# Redesigning a minibinder for At5g22580

The target is the stress-response A/B barrel domain-containing protein At5g22580, from Pentapetalae.

Target sequence: MATSGFKHLVVVKFKEDTKVDEILKGLENLVSQIDTVKSFEWGEDKESHDMLRQGFTHAFSMTFENKDGYVAFTSHPLHVEFSAAFTAVIDKIVLLDFPVAAVKSSVVATP

Starting binder: GPDSLEAARRNFDEFLLYGLDNPRALYKYEGVFRRALRAVRGDRAARAAVRAMLRVARRYIREYRRRAQ

In silico complex, binder last:
């Protein structure tokens, strides 16, 4: 059977006066050092309606080949240290970790 | 084994979410990670992870002691 990917999705609001650029740089650096992370994207939401956004400001999305890759990431000593620093500056967080159930896409090969 | 590392990871999340404001929790979680370190004996990667958790817990204990003086 084909293995599905595994998604690590994090949505946060940072505490007031957090040096968010420094946190984001630290996260990008962390991800670059752990090869089980197959993709990493983040963004700041300034687009959605306030009531629907509910005060959250940033989203982070990481994909792994499978759950083992995700476990290797979250258990990595560098991640353990980073998560302590990260938790200290978040006001609120939603964390979703899941095997990917379905993908609708047609990948168009590019020459 | 893998179950011992998974349990340690869950305890570490609890520690960061709930354990930092309560000195009794700091010592409790330090003990949890010490036990976990023994439970993952023979697994180099798991031991490295748990050792990092223990370092973090001990750092908070030192900071608590410093502030309490």
């Amino acid at each position: 059977m084909a293995t599905s990917g595994f998604k690590h999705l994090v949505v946060v609001k940072f505490k007031e006066d957090t040096k968010v650029d420094e946190i984001l740089k630290g996260l990008e650096n962390l991800v670059s050092q752990i090869d089980t992370v197959k993709s990493f994207e983040w963004g700041e939401d300034k687009e959605s309606h306030d009531m629907l956004r509910q005060g959250f400001t940033h989203a982070f999305s990481m994909t792994f080949e499978n759950k083992d890759g995700y476990v290797a990431f979250t258990s990595h000593p560098l991640h353990v240290e980073f998560s302590a620093a990260f938790t200290a500056v978040i006001d609120k967080i939603v964390l979703l970790d899941f095997p990917v159930a379905a993908v609708k896409s047609s990948v168009v090969a590019t020459p | 084994g893998p179950d011992s590392l998974e349990a340690a990871r869950r305890n570490f999340d609890e520690f960061l979410l709930y354990g930092l404001d309560n000195p009794r929790a700091l010592y409790k979680y330090e003990g949890v990670f010490r036990r976990a370190l023994r439970a993952v004996r023979g697994d180099r990667a798991a031991r490295a992870a748990v050792r990092a958790m223990l370092r973090v817990a001990r750092r908070y204990i030192r900071e608590y002691r410093r502030r309490a003086q």

All structures here, and the effects of every sequence change, are computed predictions rather than measurements.

Round 1. Two replacements go into the binder's third helix: alanine 49 to methionine and arginine 59 to lysine. Ala49 rests against target Ser75, and Arg59 forms a salt bridge with target Glu81. The pair is predicted to weaken the interaction, so the starting design remains the reference, the best so far and the base for the next round. Met49 still meets Ser75 and binder Val56 now touches Glu81, but Lys59 has no stable partner. The lost bridge or the added bulk could be responsible.

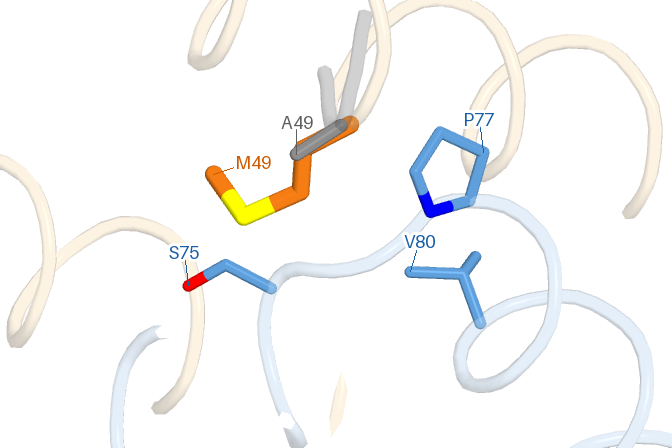
Binder alanine 49 to methionine, with the old side chain gray, the new one orange, and target Ser75, Pro77 and Val80 blue. Each close-up shows one of several predicted models, with close polar atoms joined by dashes; some don't hold up in repeat predictions, and the text doesn't count them.

Round 2. The replacement is proline 2 to arginine, at the start of the binder's first helix, where proline makes no lasting contact with the target. It seems to leave predicted affinity intact, and it is not kept. Arg2 finds no partner in this model either, which probably explains why little changes.

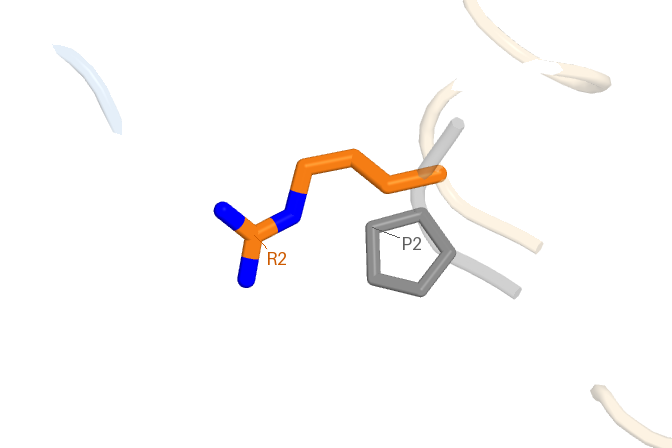
Binder proline 2 to arginine, with no target residue near enough to draw.

Round 3. The binder's first helix takes phenylalanine 12 to leucine, removing a ring that lies against target Val80. This variant is expected to lose much of its affinity, and the reference stands. It cannot be placed on the target with confidence. Leucine is also hydrophobic, so the ring's size and flat shape seem to matter.

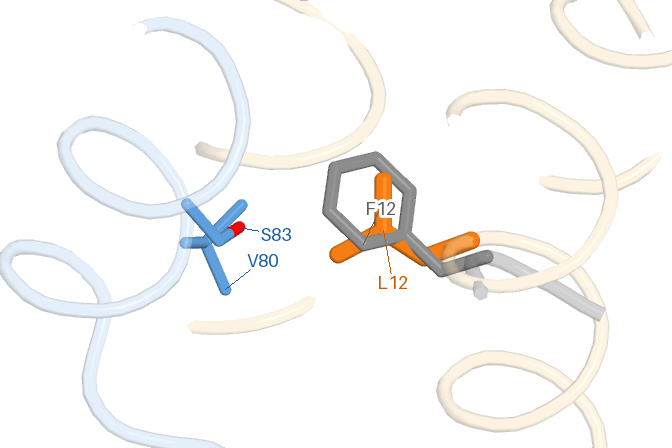
Binder phenylalanine 12 to leucine, beside target Val80 and Ser83.

Round 4. Alanine 49 to isoleucine comes with alanine 52 to methionine, both in the binder's third helix. Ala49 touches target Ser75, while Ala52 sits against target Pro77 and Val80. Predicted affinity decreases sharply relative to the reference, and both are dropped. No reliable bound arrangement emerges. Alanines let helices approach closely, and larger side chains may hold them apart, though neither replacement can be blamed alone.

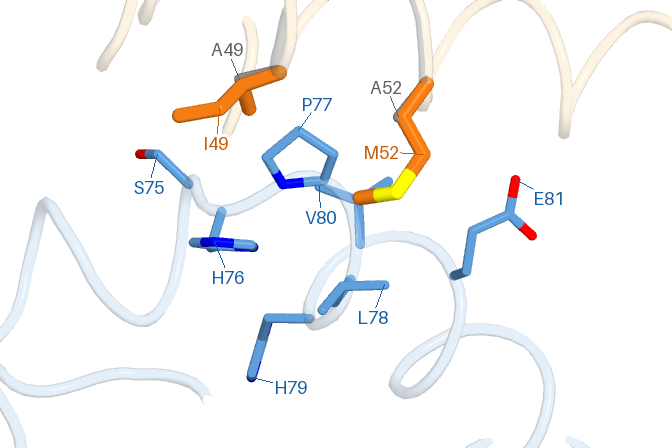
Binder alanine 49 to isoleucine and alanine 52 to methionine, laid onto the reference pose beside target Ser75 through Glu81.

Round 5. This round combines arginine 9 to leucine, in the binder's first helix, with glycine 42 to aspartate, in a loop. Arg9 hydrogen bonds to target Tyr70 and Thr74 and leans on the latter, while Gly42 has no stable contact. With these changes modelled affinity rises, and the variant becomes the reference. Leu9 lies against target Thr74 and Ser75, and Asp42 stays out of contact. A snug nonpolar fit may be worth more here than hydrogen bonds that compete with water, although the loop could also contribute.

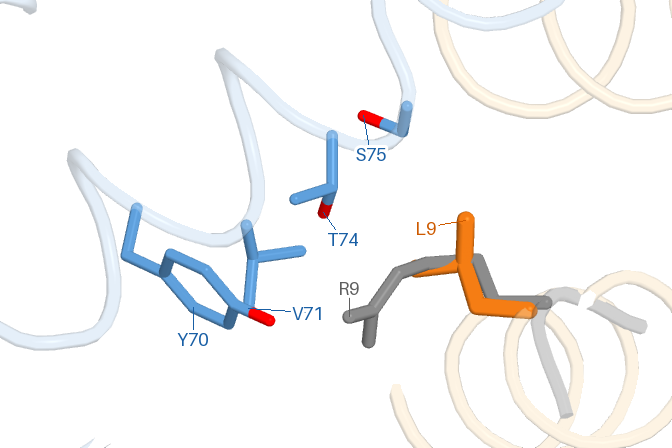
Binder arginine 9 to leucine, near target Tyr70, Val71, Thr74 and Ser75.

Round 6. The binder receives leucine 9 to arginine, tyrosine 18 to histidine and tyrosine 64 to phenylalanine. Leu9 touches target Thr74 and Ser75; the tyrosines, in the first and third helices, have no regular target partners. Set against the reference, predicted binding is judged worse, so none is kept. Arg9 hydrogen bonds to Thr74, but binder Leu5 leaves Ser75 and binder Glu6 loses a salt bridge to target Lys67. Arginine may unsettle this end of the first helix.

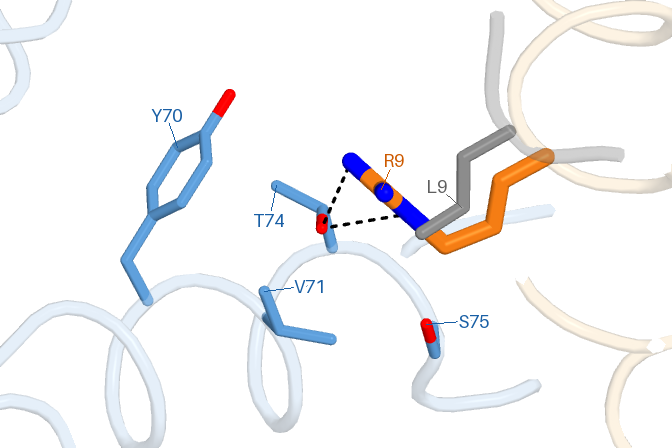
Binder leucine 9 to arginine, near target Tyr70, Val71, Thr74 and Ser75.

Round 7. Phenylalanine 12 to tyrosine is paired with arginine 55 to leucine. The binder's Phe12 rests on target Val80, and its Arg55, in the third helix, forms a salt bridge with target Glu81. Together they leave the predicted interaction about where it was, and the reference stays. Tyr12 keeps the Val80 contact and adds a hydrogen bond to that residue's backbone, while Leu55 has no lasting contact. A gain and a loss may be cancelling.

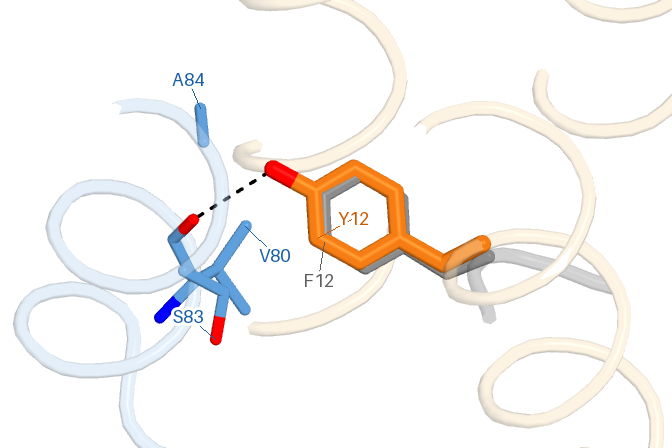
Binder phenylalanine 12 to tyrosine, beside target Val80, Ser83 and Ala84.

Round 8. The replacement is leucine 16 to methionine, where the binder's first helix meets target Ser83, Ala84 and Thr87. It seems to diminish computed affinity and is set aside. Met16 touches the same residues, and binder Val56 picks up target Glu81, so the contacts do not explain the decline. One possibility is that flexible methionine costs more to hold still.

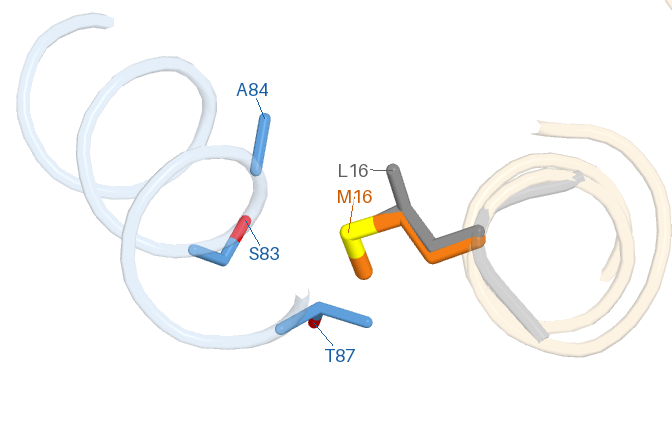
Binder leucine 16 to methionine, with target Ser83, Ala84 and Thr87.

Round 9. The binder's first helix takes glutamate 6 to aspartate, leucine 9 to valine and phenylalanine 12 to alanine. On the target, the old residues contact Lys67, the Thr74 and Ser75 pair, and Val80, respectively. The variant is expected to lose a great deal of affinity and is discarded. It has no dependable bound position. Every new side chain is shorter, and round 3 suggests that losing the ring could be enough by itself.

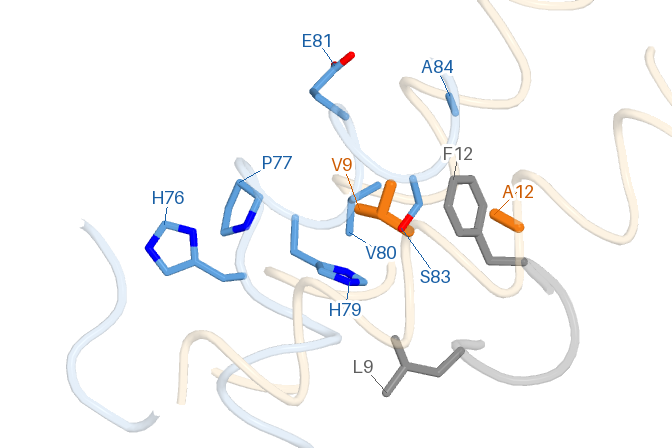
Binder leucine 9 to valine and phenylalanine 12 to alanine, laid onto the reference pose near target His79, Val80, Ser83 and Ala84.

Round 10. Leucine 9 to arginine now comes with valine 32 to tyrosine and alanine 57 to isoleucine, in the binder's second and third helices. Of the old residues, only Leu9 consistently touches the target, at Thr74 and Ser75. Predicted affinity decreases relative to the reference, which is retained. Arg9 hydrogen bonds to target Tyr70 and Thr74, the other two remain out of contact, and binder Glu6 again loses target Lys67. The resemblance to round 6 points toward arginine as the cause.

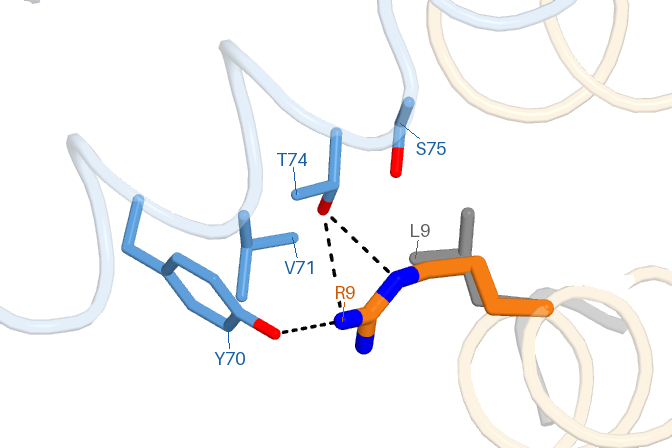
Binder leucine 9 to arginine, with target Tyr70, Val71, Thr74 and Ser75.

Round 11. The binder is modified only by alanine 49 to valine, at its contact with target Ser75. Modelled affinity falls steeply, and alanine stays. Val49 touches both Ser75 and target Pro77, but binder Leu5 and Glu6 lose their holds on target Ser75 and Lys67. Valine branches right next to the backbone, and in a tight space that bulk may lever the first helix away.

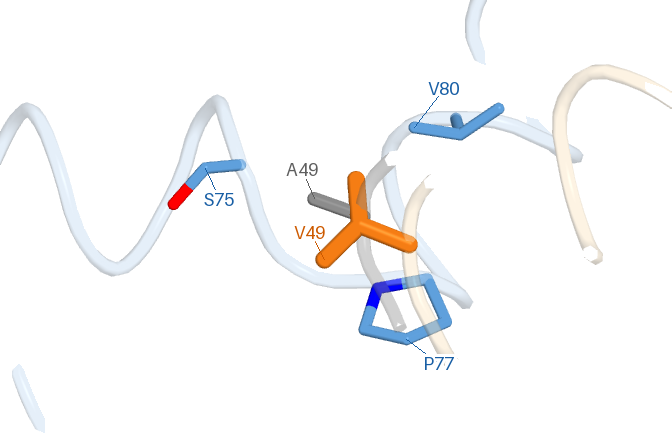
Binder alanine 49 to valine, beside target Ser75, Pro77 and Val80.

Round 12. Leucine 5 to valine and leucine 16 to alanine both fall in the binder's first helix. Leu5 lies on target Ser75, and Leu16 on target Ser83, Ala84 and Thr87. Compared with the reference, computed binding is judged far worse, and neither is kept. Val5 only grazes target Val71 and Ser75, and Ala16 retains just Thr87. Binder Leu17 and Val56 gain contacts with target Thr87 and Glu81, respectively, but these apparently cannot make up for the thinner packing.

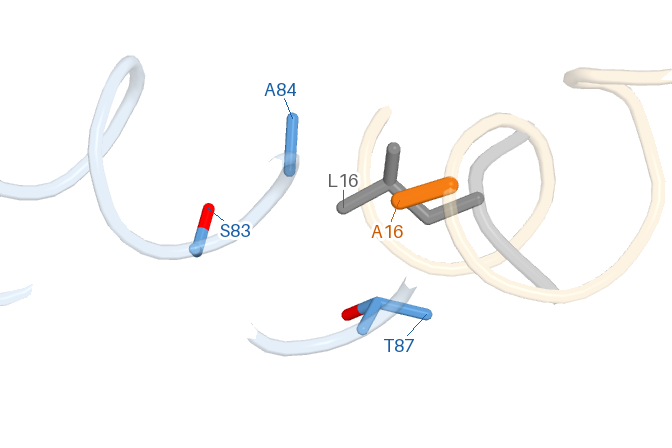
Binder leucine 16 to alanine, with target Ser83, Ala84 and Thr87.

Round 13. Alanine 49 to threonine puts a hydroxyl where the binder meets target Ser75. The replacement is predicted to weaken the interaction and is not adopted. Thr49 keeps that contact and hydrogen bonds to the Ser75 backbone, yet binder Leu5 and Glu6 lose their target partners, as in round 11. Threonine branches like valine, so it probably crowds the site similarly, with the hydrogen bond perhaps softening the penalty.

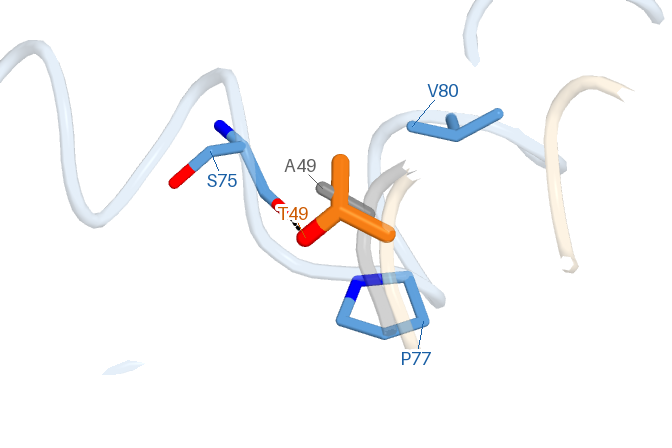
Binder alanine 49 to threonine, beside target Ser75, Pro77 and Val80.

Round 14. The binder receives leucine 5 to isoleucine and methionine 53 to glutamine. Leu5 touches target Ser75, and Met53 reaches from the third helix to target Val80. The pair seems to diminish predicted affinity greatly, so the reference holds. The variant's placement is too uncertain to read contacts from. A polar amide may suit the nonpolar Val80 poorly, though isoleucine's different shape could matter too.

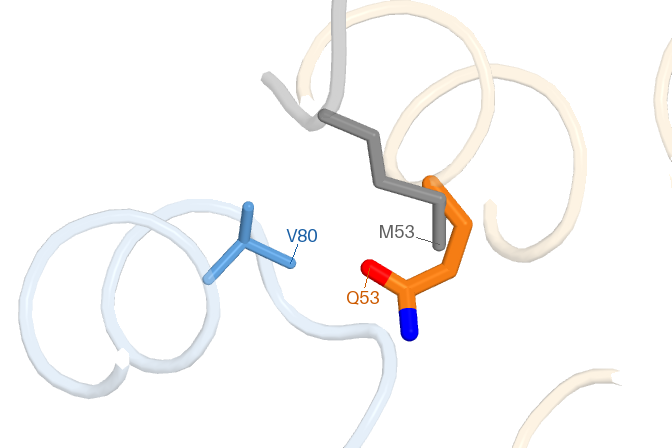
Binder methionine 53 to glutamine, next to target Val80.

Round 15. Leucine 9 to tyrosine is combined with alanine 48 to isoleucine. The binder's Leu9 rests on target Thr74 and Ser75, while its Ala48, in the third helix, just brushes target Pro77. This variant is expected to lose affinity by a wide margin and is dropped. No trustworthy complex is predicted. Both replacements add bulk, so crowding at either site is plausible.

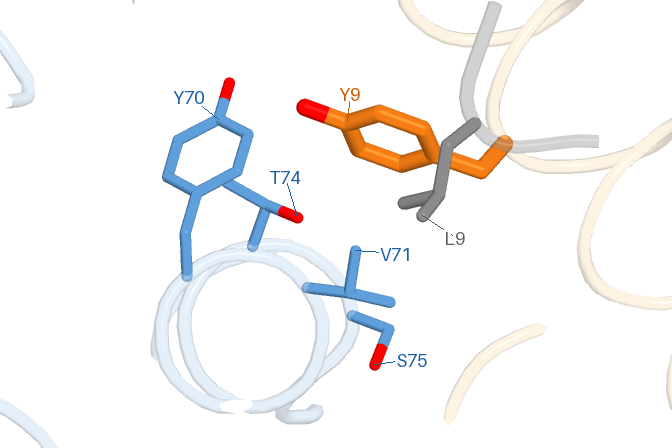
Binder leucine 9 to tyrosine, near target Tyr70, Val71, Thr74 and Ser75.

Round 16. Phenylalanine 12 to tyrosine is tried alone, at the binder's ring contact with target Val80. Predicted affinity increases, and this variant becomes the reference. Tyr12 preserves the packing and hydrogen bonds to the Val80 backbone, so the added hydroxyl is the likely source of the gain. Round 7 differs only in also replacing binder Arg55, which suggests that its salt bridge to target Glu81 is worth keeping.

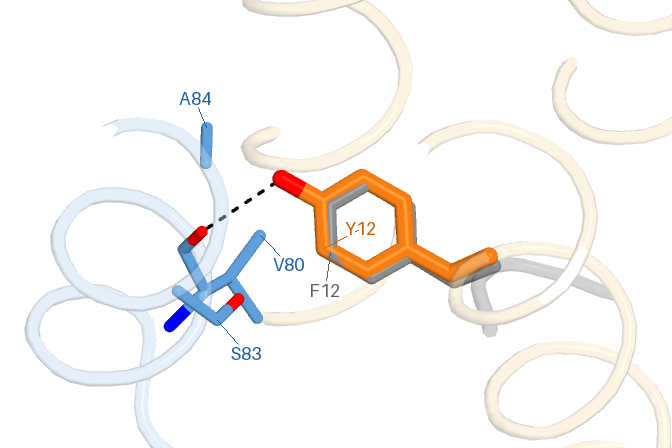
Binder phenylalanine 12 to tyrosine, with target Val80, Ser83 and Ala84.

Round 17. The binder is modified by proline 2 to arginine, asparagine 22 to aspartate and alanine 49 to serine. Ala49 touches target Ser75, while Pro2 and the loop residue Asn22 have no lasting contacts. Modelled affinity rises, and all three enter the reference. Ser49 sits against Ser75 and hydrogen bonds to its backbone, plausibly offering threonine's bond without its crowding. Arg2, unlike in round 2, forms a salt bridge with target Asp68 and lies on target Val71. Asp22 remains out of contact. The credit cannot be assigned to any one replacement.

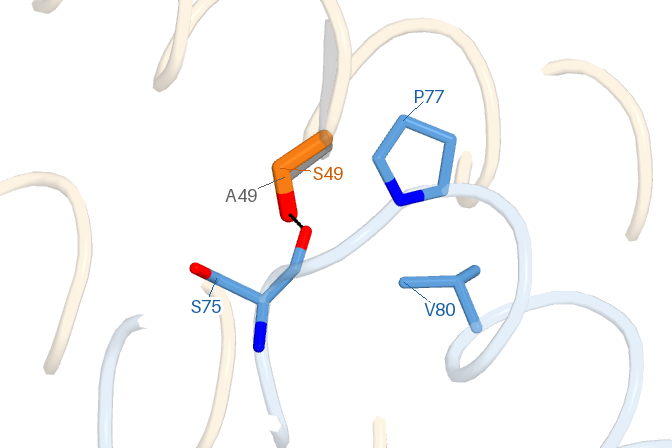
Binder alanine 49 to serine, beside target Ser75, Pro77 and Val80.

Round 18. The binder's third helix takes alanine 52 to leucine and arginine 59 to serine. Ala52 sits against target Pro77 and Val80, and Arg59 pairs with target Glu81. Weighed against the reference, predicted binding is judged far worse, and both are discarded. The variant finds no convincing position on the target. Leucine may overfill alanine's space, and serine cannot form a salt bridge, but the effects are not separated here.

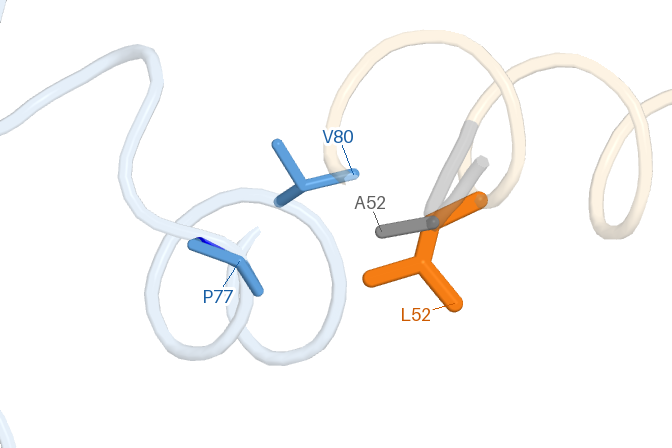
Binder alanine 52 to leucine, beside target Pro77 and Val80.

Round 19. Leucine 9 to arginine and tyrosine 12 to phenylalanine restore two of the binder's starting residues. In the reference, Leu9 touches target Ser75, and Tyr12 rests on target Val80 and bonds to its backbone. The pair is predicted to weaken the interaction greatly and is not kept. Arg9 touches Ser75 and hydrogen bonds to target Thr74, while Phe12 keeps the packing without the backbone bond. Binder Arg2 also slips off target Val71, and binder Glu6 loses target Lys67. The two reversals probably each carry a cost.

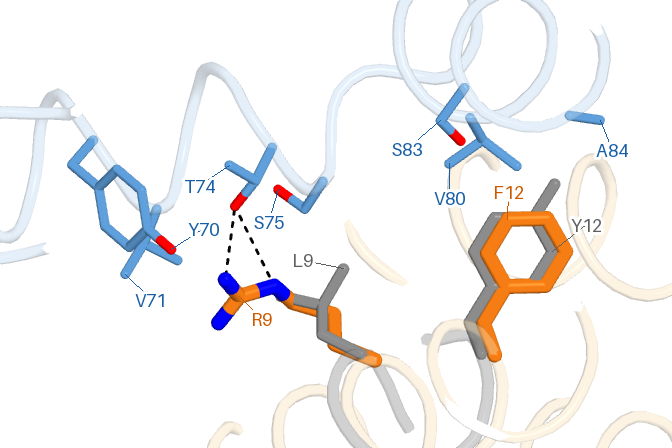
Binder leucine 9 to arginine and tyrosine 12 to phenylalanine, with target residues including Thr74, Ser75 and Val80.

The best design overall comes from round 17 and is predicted to bind far better than the start. It carries Arg2, Leu9, Tyr12, Asp22, Asp42 and Ser49.

Final binder: GRDSLEAALRNYDEFLLYGLDDPRALYKYEGVFRRALRAVRDDRAARASVRAMLRVARRYIREYRRRAQ

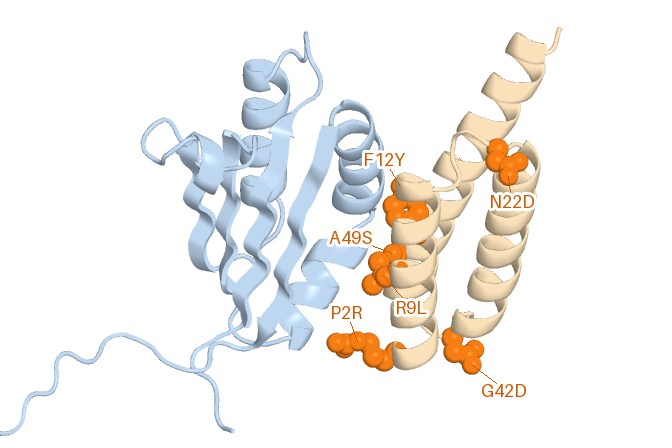
The final complex, with the target pale blue, the binder pale orange, and side chains that differ from the start as orange spheres.

For this target, the predictions favor a binder that lays its first and third helices along the helical surface from Lys67 to Thr87. On the binder's first helix, they favor an aromatic ring at position 12, best as tyrosine, which both covers target Val80 and bonds to its backbone. Leucine is the preferred residue among those tried at positions 5, 9 and 16.

On the binder's third helix, they favor small side chains at the close approach to target Ser75 and Pro77: serine or alanine at 49, and alanine at 52. Nonpolar binder Met53 and Val56 cover target Val80 and Ala84. Complementary charges border this patch, with binder Arg2 facing target Asp68, binder Glu6 facing target Lys67, and binder Arg55 and Arg59 facing target Glu81.

The clearest things to avoid in the binder, each predicted from a single replacement, are losing the ring at 12, methionine at 16, and branching next to the backbone at 49. Combined replacements also argue, less directly, against arginine at 9, bulk at 52, a polar residue at 53, shortening the leucines, and giving up the salt bridges to target Glu81. A new hydrogen bond appears to help only when the contacts around it survive.